Q: How does a small protein hold a surface that is greasy in the middle and charged around the edge? That is the problem posed by this site on an antibiotic biosynthesis monooxygenase from Thermodesulfobacteriota. The target's sequence, possibly one domain of the whole protein, is: MILNEGGIMIVLTATMKAKEGSGNDLENIIKGTAPKFLKDPGCMDYKVHRRMDNADLFFFYEKYEDHDALAYHAATPHFKEMFAAMKPLLDGKAEILMYKEI
The starting binder, a 69-residue minibinder, is: MRRAFRRLLEAAKEAARELGEEAADEAEETGERIYEATKERGLDDSSYFEALYRFYVDIQFDVFEYLNQ

Co-folded model of the target and the binder:
């Protein structure tokens, strides 16, 4: 009803694949870092999921107040630190999609 | 939106600069190419932002590989 006042909320989804057998290590890194993202100004939601039938597959659901909030999040030191910690465990690049919330 | 674009492009340039000043220049040129391609296709600013964000994440992967050689 009034969700469009002042800006467009942005939903970001990411899919990541851990190297075979590295899913638990990747989960530990994410659990150690994700609470910091919820404190980023304008971060409305940050949830990470592990696929039931393939424990190396991860799905991120993130929601931000607007594009400025998402850009702020991406430029934080803890964003950079999480990527540095995750990269040795990842099989390929993250698949990232963005949606305007309706 | 303009502030968001600049912040993200600067973050990409700074990440690429860990590979050298030439890489930072290439990151800026790439951001410009993404903008032109998005505009040429008639896509809105959100589409440019999404493409730039993906590019920034790709740089983070590339920088990590270099640092771990």
């Amino acid at each position: 009803m009034i969700l469009n006042e002042g800006g467009i909320m942005i939903v970001l989804t990411a899919t990541m694949k851990a190297k075979e057998g590295s899913g638990n290590d990747l989960e530990n890194i994410i659990k150690g870092t994700a609470p910091k993202f919820l404190k980023d100004p304008g971060c409305m939601d940050y949830k990470v999921h592990r696929r039931m039938d393939n424990a190396d597959l991860f799905f991120f659901y993130e929601k931000y107040e607007d594009h400025d909030a998402l850009a702020y999040h991406a430029a934080t030191p803890h964003f950079k630190e999480m990527f540095a910690a995750m990269k040795p465990l990842l099989d390929g690049k993250a698949e990232i999609l963005m949606y305007k919330e309706i | 939106m303009r502030r968001a674009f600049r912040r993200l492009l600067e973050a990409a340039k700074e990440a690429a600069r860990e590979l050298g000043e030439e890489a930072a220049d290439e990151a800026e040129e790439t951001g410009e190419r993404i903008y032109e391609a998005t505009k040429e296709r008639g896509l809105d600013d959100s589409s440019y932002f999404e493409a730039l964000y993906r590019f920034y994440v790709d740089i983070q992967f590339d920088v990590f590989e270099y640092l771990n050689q």

A: The target offers Leu12, Leu70, Ile96 and Met98 as one oily patch and Phe79 and Phe83 as another. Around them lie the positive Lys80, Lys87, Lys93 and Lys100, with the negative Asp68 near one edge. The binder answers mainly with helix 1 and helix 3, so each side chain has to suit its own neighbourhood. Every structure and every binding outcome discussed here is computed, not measured.

Q: Start with Phe49→Ile. Phe49, on the binder's helix 3, packs against the target's His67, Leu70, Ala71 and Met98. Does this change strengthen the binding of the binder to the target?

A: No, predicted binding stays about the same, so the baseline remains the starting design. Ile49 keeps only His67, and Glu50 loses its hydrogen bond to the backbone of Met98. Leu8 gains packing on Ala71, which may offset part of the loss.

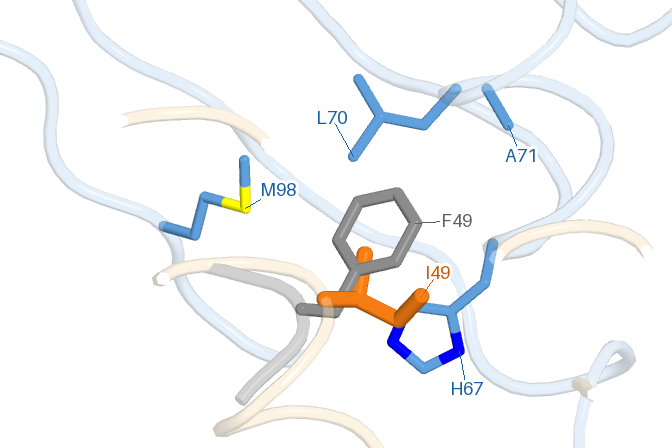
Binder change Phe49→Ile, with the old side chain gray, the new one orange and the target's His67, Leu70, Ala71 and Met98 blue. Here and below, any dashes link polar atoms that lie close in one sampled model; only those that persist from model to model count as bonds in the text.

Q: The next step pairs Ala4→His with Tyr53→Ile. Ala4, on helix 1, packs on the target's His67 and Asp68, and its backbone hydrogen-bonds to Asp68. Tyr53, on helix 3, covers Leu12, Leu70, Ala74, Ile96 and Met98. Gain, loss or neutral with respect to binding?

A: Loss, by prediction, and the baseline stands. The model cannot place this variant reliably, so no new contacts can be read. Isoleucine is oily but smaller than tyrosine and has no ring, so it may fill the patch less well. The histidine could equally be to blame.

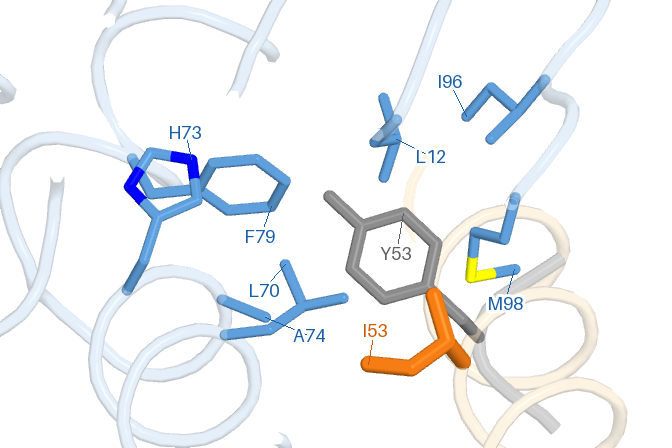
Binder change Tyr53→Ile, shown with the target's Leu12, Leu70, His73, Ala74, Phe79, Ile96 and Met98.

Q: Asp44→Trp comes next. Asp44 sits in a binder loop and forms a salt bridge with the target's Lys100. Does the change reduce how well the binder holds onto the target?

A: Yes, the predicted hold is reduced, and the baseline is unchanged. Trp44 finds no lasting contact on the target. Tryptophan has no negative charge to pair with Lys100, which probably accounts for the loss.

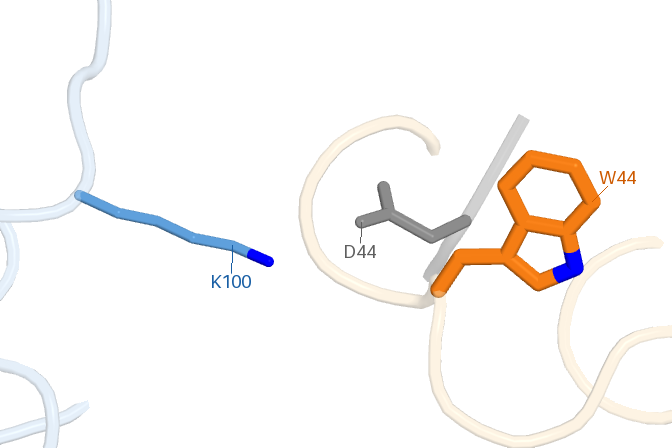
Binder change Asp44→Trp, beside the target's Lys100.

Q: Glu18, on helix 1, makes a salt bridge to the target's Lys80. Does Glu18→Trp strengthen the binding?

A: No, it is predicted to stay about the same, and the baseline is kept. Trp18 settles against nothing on the target, yet losing the salt bridge costs little. That pairing probably contributes little here.

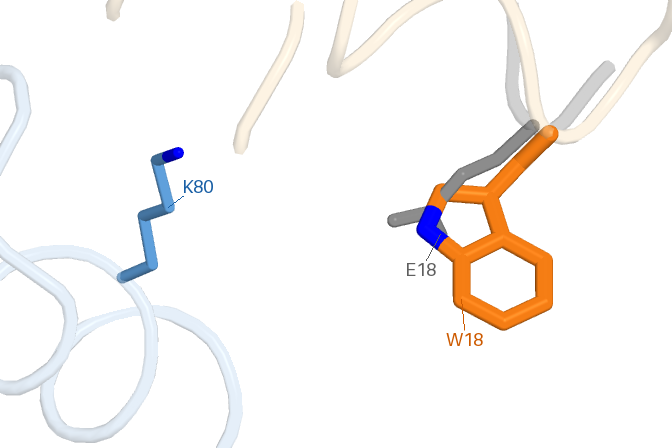
Binder change Glu18→Trp, beside the target's Lys80.

Q: Arg3→Gln also removes a charge from helix 1, where Arg3 forms a salt bridge with the target's Asp68. Gain, loss or neutral?

A: Neutral, as predicted, so the baseline does not move. Gln3 has only a marginal contact with Asp68. It is polar but uncharged, so the salt bridge is gone, apparently without much penalty.

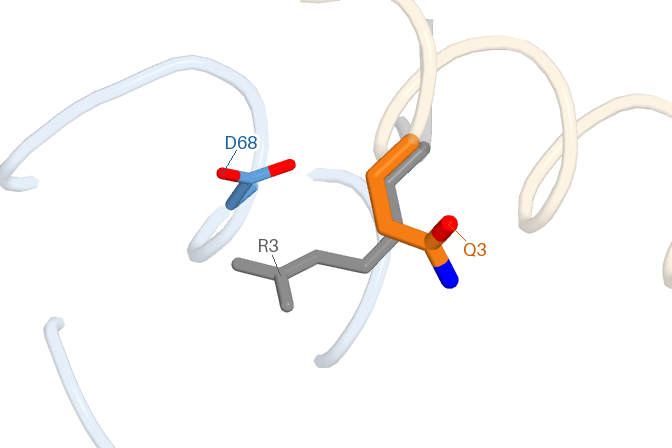
Binder change Arg3→Gln, beside the target's Asp68.

Q: Now Tyr53→Arg, by itself. In the baseline, Tyr53 lies over the target's Leu12, Leu70, Ala74, Ile96 and Met98. Does the change reduce the binder's hold?

A: Yes, and the predicted drop is large. The baseline keeps Tyr53. No dependable placement comes out of the model, so Arg53's contacts are unknown. A positive charge facing an oily patch is a likely reason.

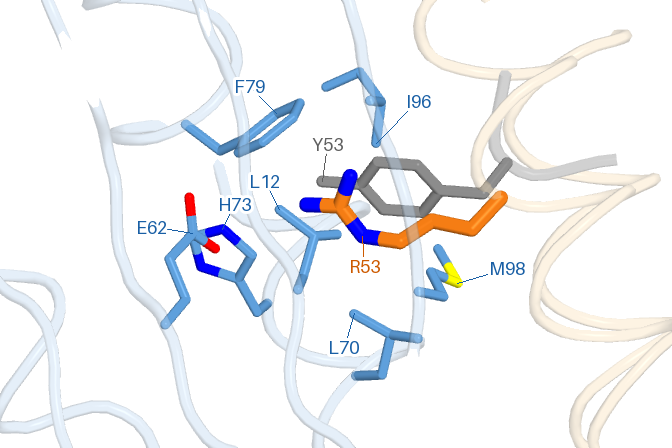
Binder change Tyr53→Arg, shown with the target's Leu12, Glu62, Leu70, His73, Phe79, Ile96 and Met98.

Q: Two helix 3 changes arrive together: Phe49→Trp and Phe64→Leu. Phe49 packs on the target's His67, Leu70, Ala71 and Met98, while Phe64 packs on Lys87 and Pro88. Does the pair strengthen binding?

A: No, predicted binding gets weaker, and the baseline stays put. The pose is too uncertain to give contacts for either new residue. Tryptophan's extra bulk may not fit at position 49, but the pair cannot be separated.

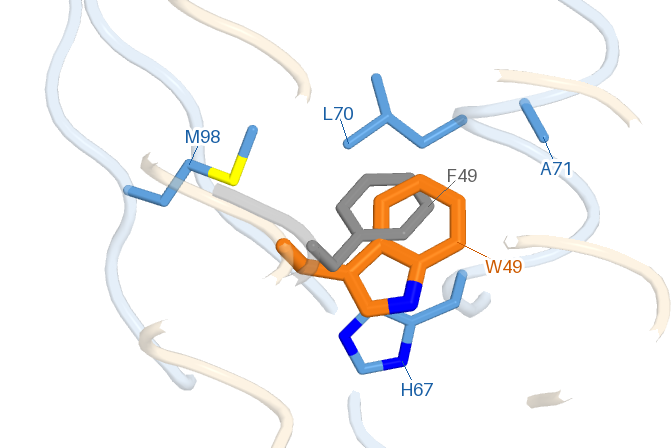
Binder change Phe49→Trp, shown with the target's His67, Leu70, Ala71 and Met98.

Q: Another helix 3 pair is Phe49→Tyr with Phe61→Gly. Phe49 has the contacts just described, and Phe61 packs on the target's Phe83, Lys87, Leu90 and Lys93. Is it a gain, a loss or neutral?

A: A predicted loss, leaving the baseline as it was. Tyr49 keeps only His67, and Gly61 has just a trace of contact with Phe83 and Lys87. Glycine has no side chain to pack, so a gap at 61 may contribute, though the tyrosine's share is unknown.

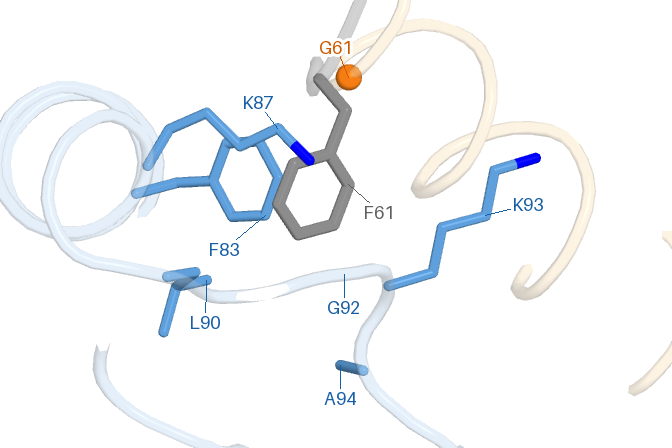
Binder change Phe61→Gly, shown with the target's Phe83, Lys87, Leu90, Gly92, Lys93 and Ala94.

Q: Arg3→Met on helix 1 is combined with Tyr53→Gly on helix 3. Arg3 pairs with the target's Asp68, and Tyr53 covers Leu12, Leu70, Ala74, Ile96 and Met98. Is the hold reduced?

A: Yes, the model expects a weaker hold, and the baseline survives. It gives no trustworthy contacts for Met3 or Gly53. Taking away the whole tyrosine side chain plausibly exposes the oily patch, but this pair does not isolate that effect.

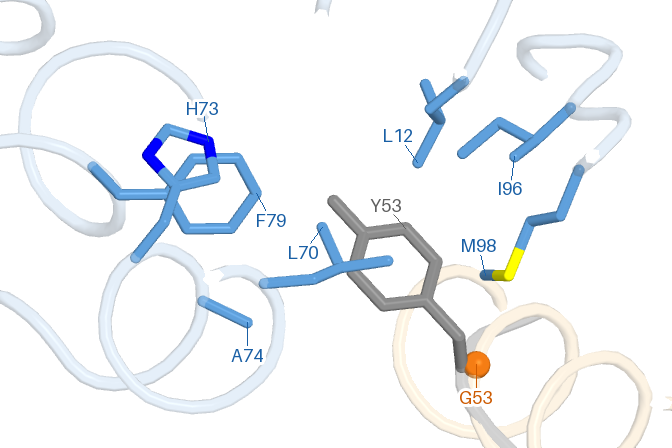
Binder change Tyr53→Gly, shown with the target's Leu12, Leu70, His73, Ala74, Phe79, Ile96 and Met98.

Q: Helix 1 has two neighbours to test, Arg7→Met and Leu8→Phe. Arg7 packs on the target's Ala71, Tyr72 and Ala75, while Leu8 only grazes Ala74. Do these changes strengthen binding?

A: No, binding is predicted to weaken, and the baseline holds. The variant has no reliable pose, so contacts cannot explain the result. Methionine lacks arginine's charge and phenylalanine is bulkier than leucine; either could matter.

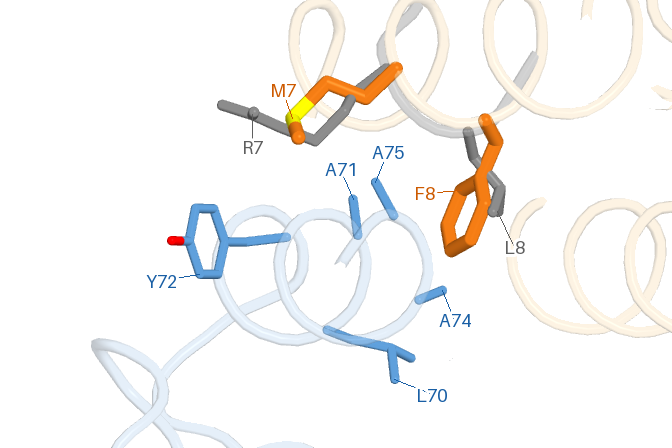
Binder changes Arg7→Met and Leu8→Phe, shown with the target's Leu70, Ala71, Tyr72, Ala74 and Ala75.

Q: Arg7→Gly, on helix 1, is joined by Phe64→Met on helix 3. Arg7 packs on the target's Ala71, Tyr72 and Ala75, and Phe64 on Lys87 and Pro88. Gain, loss or neutral?

A: Loss, in the prediction, with no change of baseline. Gly7 leaves its part of the target uncovered, while Met64 packs on Phe83, Ala84 and Lys87. Since position 64 still has good contact, the missing side chain at 7 is a reasonable suspect, though not a proven one.

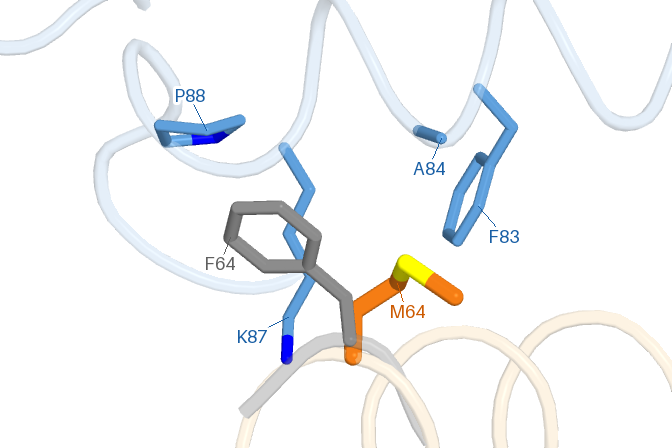
Binder change Phe64→Met, shown with the target's Phe83, Ala84, Lys87 and Pro88.

Q: What about Phe64→Glu alone? Phe64, on helix 3, packs on the target's Lys87 and Pro88. Does the swap reduce the binder's hold?

A: No, the hold is predicted to become firmer, and the baseline now carries Glu64. Glu64 itself makes no steady contact. Elsewhere, Leu8 gains Ala71 and Ala11 gains Ala75, while Phe61 loses Lys87. A negative charge may suit this lysine-rich edge, but the contacts do not show it directly.

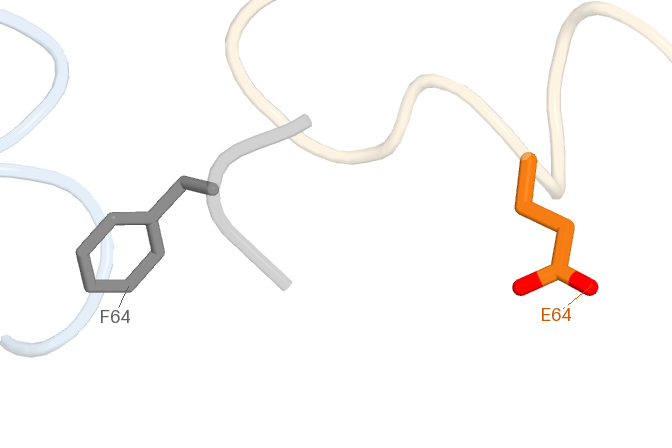
Binder change Phe64→Glu, with the old binder laid onto the new pose and no target residue close enough to be drawn.

Q: On that baseline, Arg54→Lys changes a helix 3 side chain that hydrogen-bonds to the backbone of the target's Ile96. Does it strengthen binding?

A: No, predicted binding is about level, so Arg54 stays in the baseline. Lys54 makes the same hydrogen bond to Ile96's backbone. Both side chains are long and positive, which probably makes them interchangeable here.

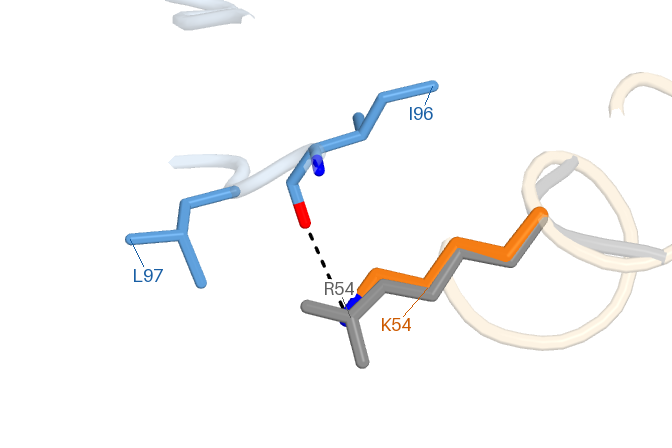
Binder change Arg54→Lys, shown with the target's Ile96 and Leu97.

Q: Gln60, also on helix 3, packs on the target's Phe83 in the current baseline. How should Gln60→Leu be labelled: gain, loss or neutral?

A: Gain, according to the prediction, and Leu60 joins Glu64 in the baseline. Leu60 packs on both Phe79 and Phe83, and Ser46 gains a hydrogen bond to His67. An oily side chain likely suits two aromatic rings better than a polar one.

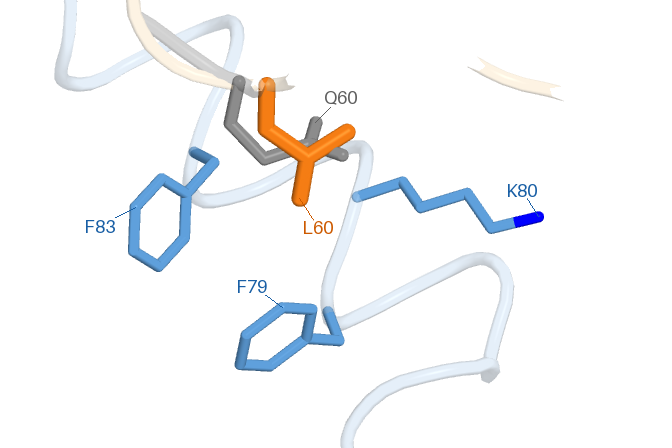
Binder change Gln60→Leu, shown with the target's Phe79, Lys80 and Phe83.

Q: Arg7→Pro returns to helix 1, where Arg7 packs on the target's Ala71, Tyr72 and Ala75. Is the hold reduced?

A: Yes, a weaker hold is predicted, and the baseline keeps Arg7. Pro7 makes no steady contact, Leu8 loses Ala71 and Phe61 loses Gly92. Proline is shorter and uncharged, so it probably cannot replace arginine's reach.

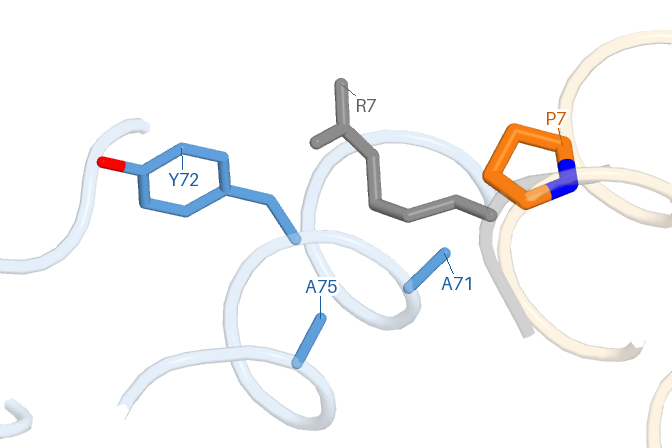
Binder change Arg7→Pro, shown with the target's Ala71, Tyr72 and Ala75.

Q: Asp44→Trp reappears, now with Tyr56→Val on helix 3. Asp44 pairs with the target's Lys100. Tyr56 packs on Ala74 and Phe79, and its side chain hydrogen-bonds to Ala74's backbone. Does the pair strengthen binding?

A: No, predicted binding falls sharply, and the baseline is retained. Neither Trp44 nor Val56 finds a steady contact. Arg3 gains packing on Asp68, but Arg7 loses Ala75. Valine cannot make tyrosine's side-chain hydrogen bond, a likely part of the damage alongside the lost charge at 44.

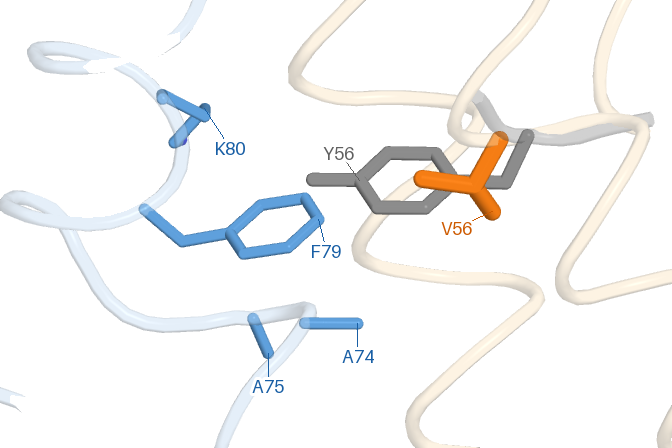
Binder change Tyr56→Val, shown with the target's Ala74, Ala75, Phe79 and Lys80.

Q: Met1→Ile looks mild. Met1, in the loop at the binder's start, packs on the target's His67. Gain, loss or neutral?

A: Loss, and a large one by prediction, so Met1 remains in the baseline. Ile1 still packs on His67, although Ser46 loses its hydrogen bond to that residue. These contacts seem too small a difference to explain so large a drop.

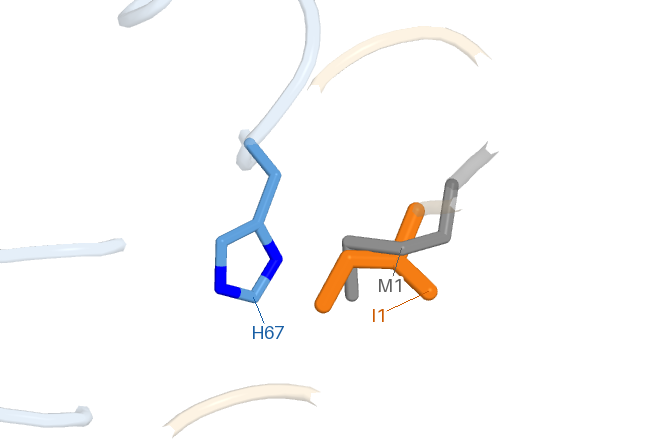
Binder change Met1→Ile, beside the target's His67.

Q: Val57, on helix 3, packs on the target's Phe83 and Ile96. Does Val57→Ile reduce the binder's hold?

A: No, the predicted hold is essentially unaffected, and the baseline keeps Val57. Ile57 adds Phe79 to the old contacts. On helix 1, Arg3 packs on Asp68 and Arg7 forms a salt bridge with it, but Ala4's backbone hydrogen bond and Arg7's packing on Ala75 disappear. Phe61 also loses Gly92. Gains and losses may roughly cancel.

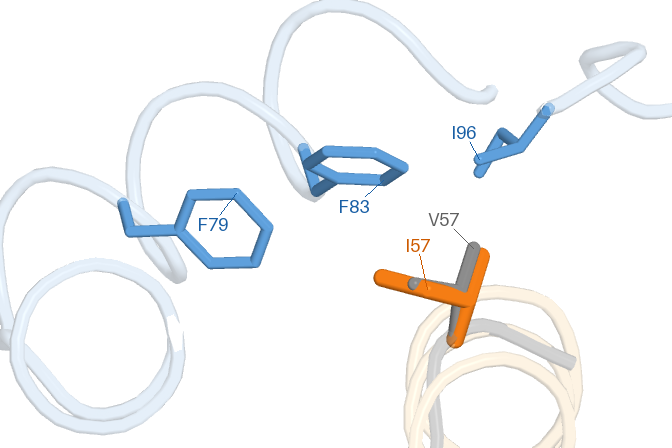
Binder change Val57→Ile, shown with the target's Phe79, Phe83 and Ile96.

Q: Ser46→Glu and Phe61→Tyr come together on helix 3. Ser46 hydrogen-bonds to the target's His67. Phe61 packs on Phe83, Leu90, Gly92 and Lys93, and its backbone hydrogen-bonds to Lys87. Does this pair strengthen binding?

A: Yes, stronger binding is predicted, and both changes enter the baseline. Glu46 packs on His67 and Lys100 and forms a salt bridge with Lys100, replacing the one Asp44 loses. Tyr61 packs on Phe83, Lys87 and Lys93, and its side chain hydrogen-bonds to Ala94's backbone. Added charge and polarity probably help, but the credit cannot be divided.

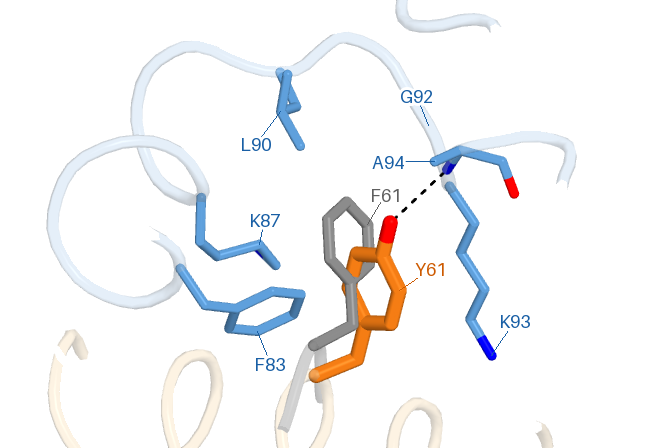
Binder change Phe61→Tyr, shown with the target's Phe83, Lys87, Leu90, Gly92, Lys93 and Ala94.

Q: Which design is the overall best, and how far has it moved from the start?

A: The best is this latest baseline, with Glu46, Leu60, Tyr61 and Glu64. It is predicted to bind far better than the starting design, though real binding is unknown. Its sequence is: MRRAFRRLLEAAKEAARELGEEAADEAEETGERIYEATKERGLDDESYFEALYRFYVDILYDVEEYLNQ

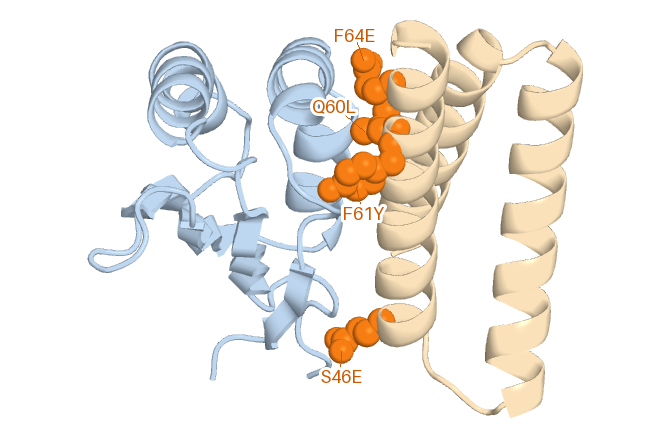
The whole final complex, with the target pale blue, the binder pale orange and the side chains that differ from the start shown as orange spheres.

Q: What, then, does this target want from a binder?

A: The predictions favor a large aromatic at position 53 over the oily patch of Leu12, Leu70, Ile96 and Met98. Arginine alone fails badly there, and isoleucine and glycine fail in pairs. Tyr56 also looks worth keeping for its contact with Ala74, though its loss was tested only alongside Asp44→Trp. Leucine at 60 suits Phe79 and Phe83.

Around the rim, they favor negative charge facing the lysines: glutamate at 46 can take over Lys100 from Asp44, and glutamate at 64 helps near Lys87, for reasons less clear. Tyrosine at 61 belongs to a winning pair, so its own value is unproven. On helix 1, Arg7 is best kept, since proline alone weakens binding and glycine and methionine do so in company. Met1 also merits keeping, even without a clear explanation.

Other places are more forgiving. Position 54 accepts arginine or lysine, 57 accepts valine or isoleucine, and 49 tolerates isoleucine, while its tryptophan and tyrosine versions lose only in pairs. The salt bridges from Arg3 and Glu18 seem dispensable one at a time. What the predictions advise against is a charge on the oily patch, a lost side chain where packing is needed, and the removal of Asp44's charge with nothing else to meet Lys100.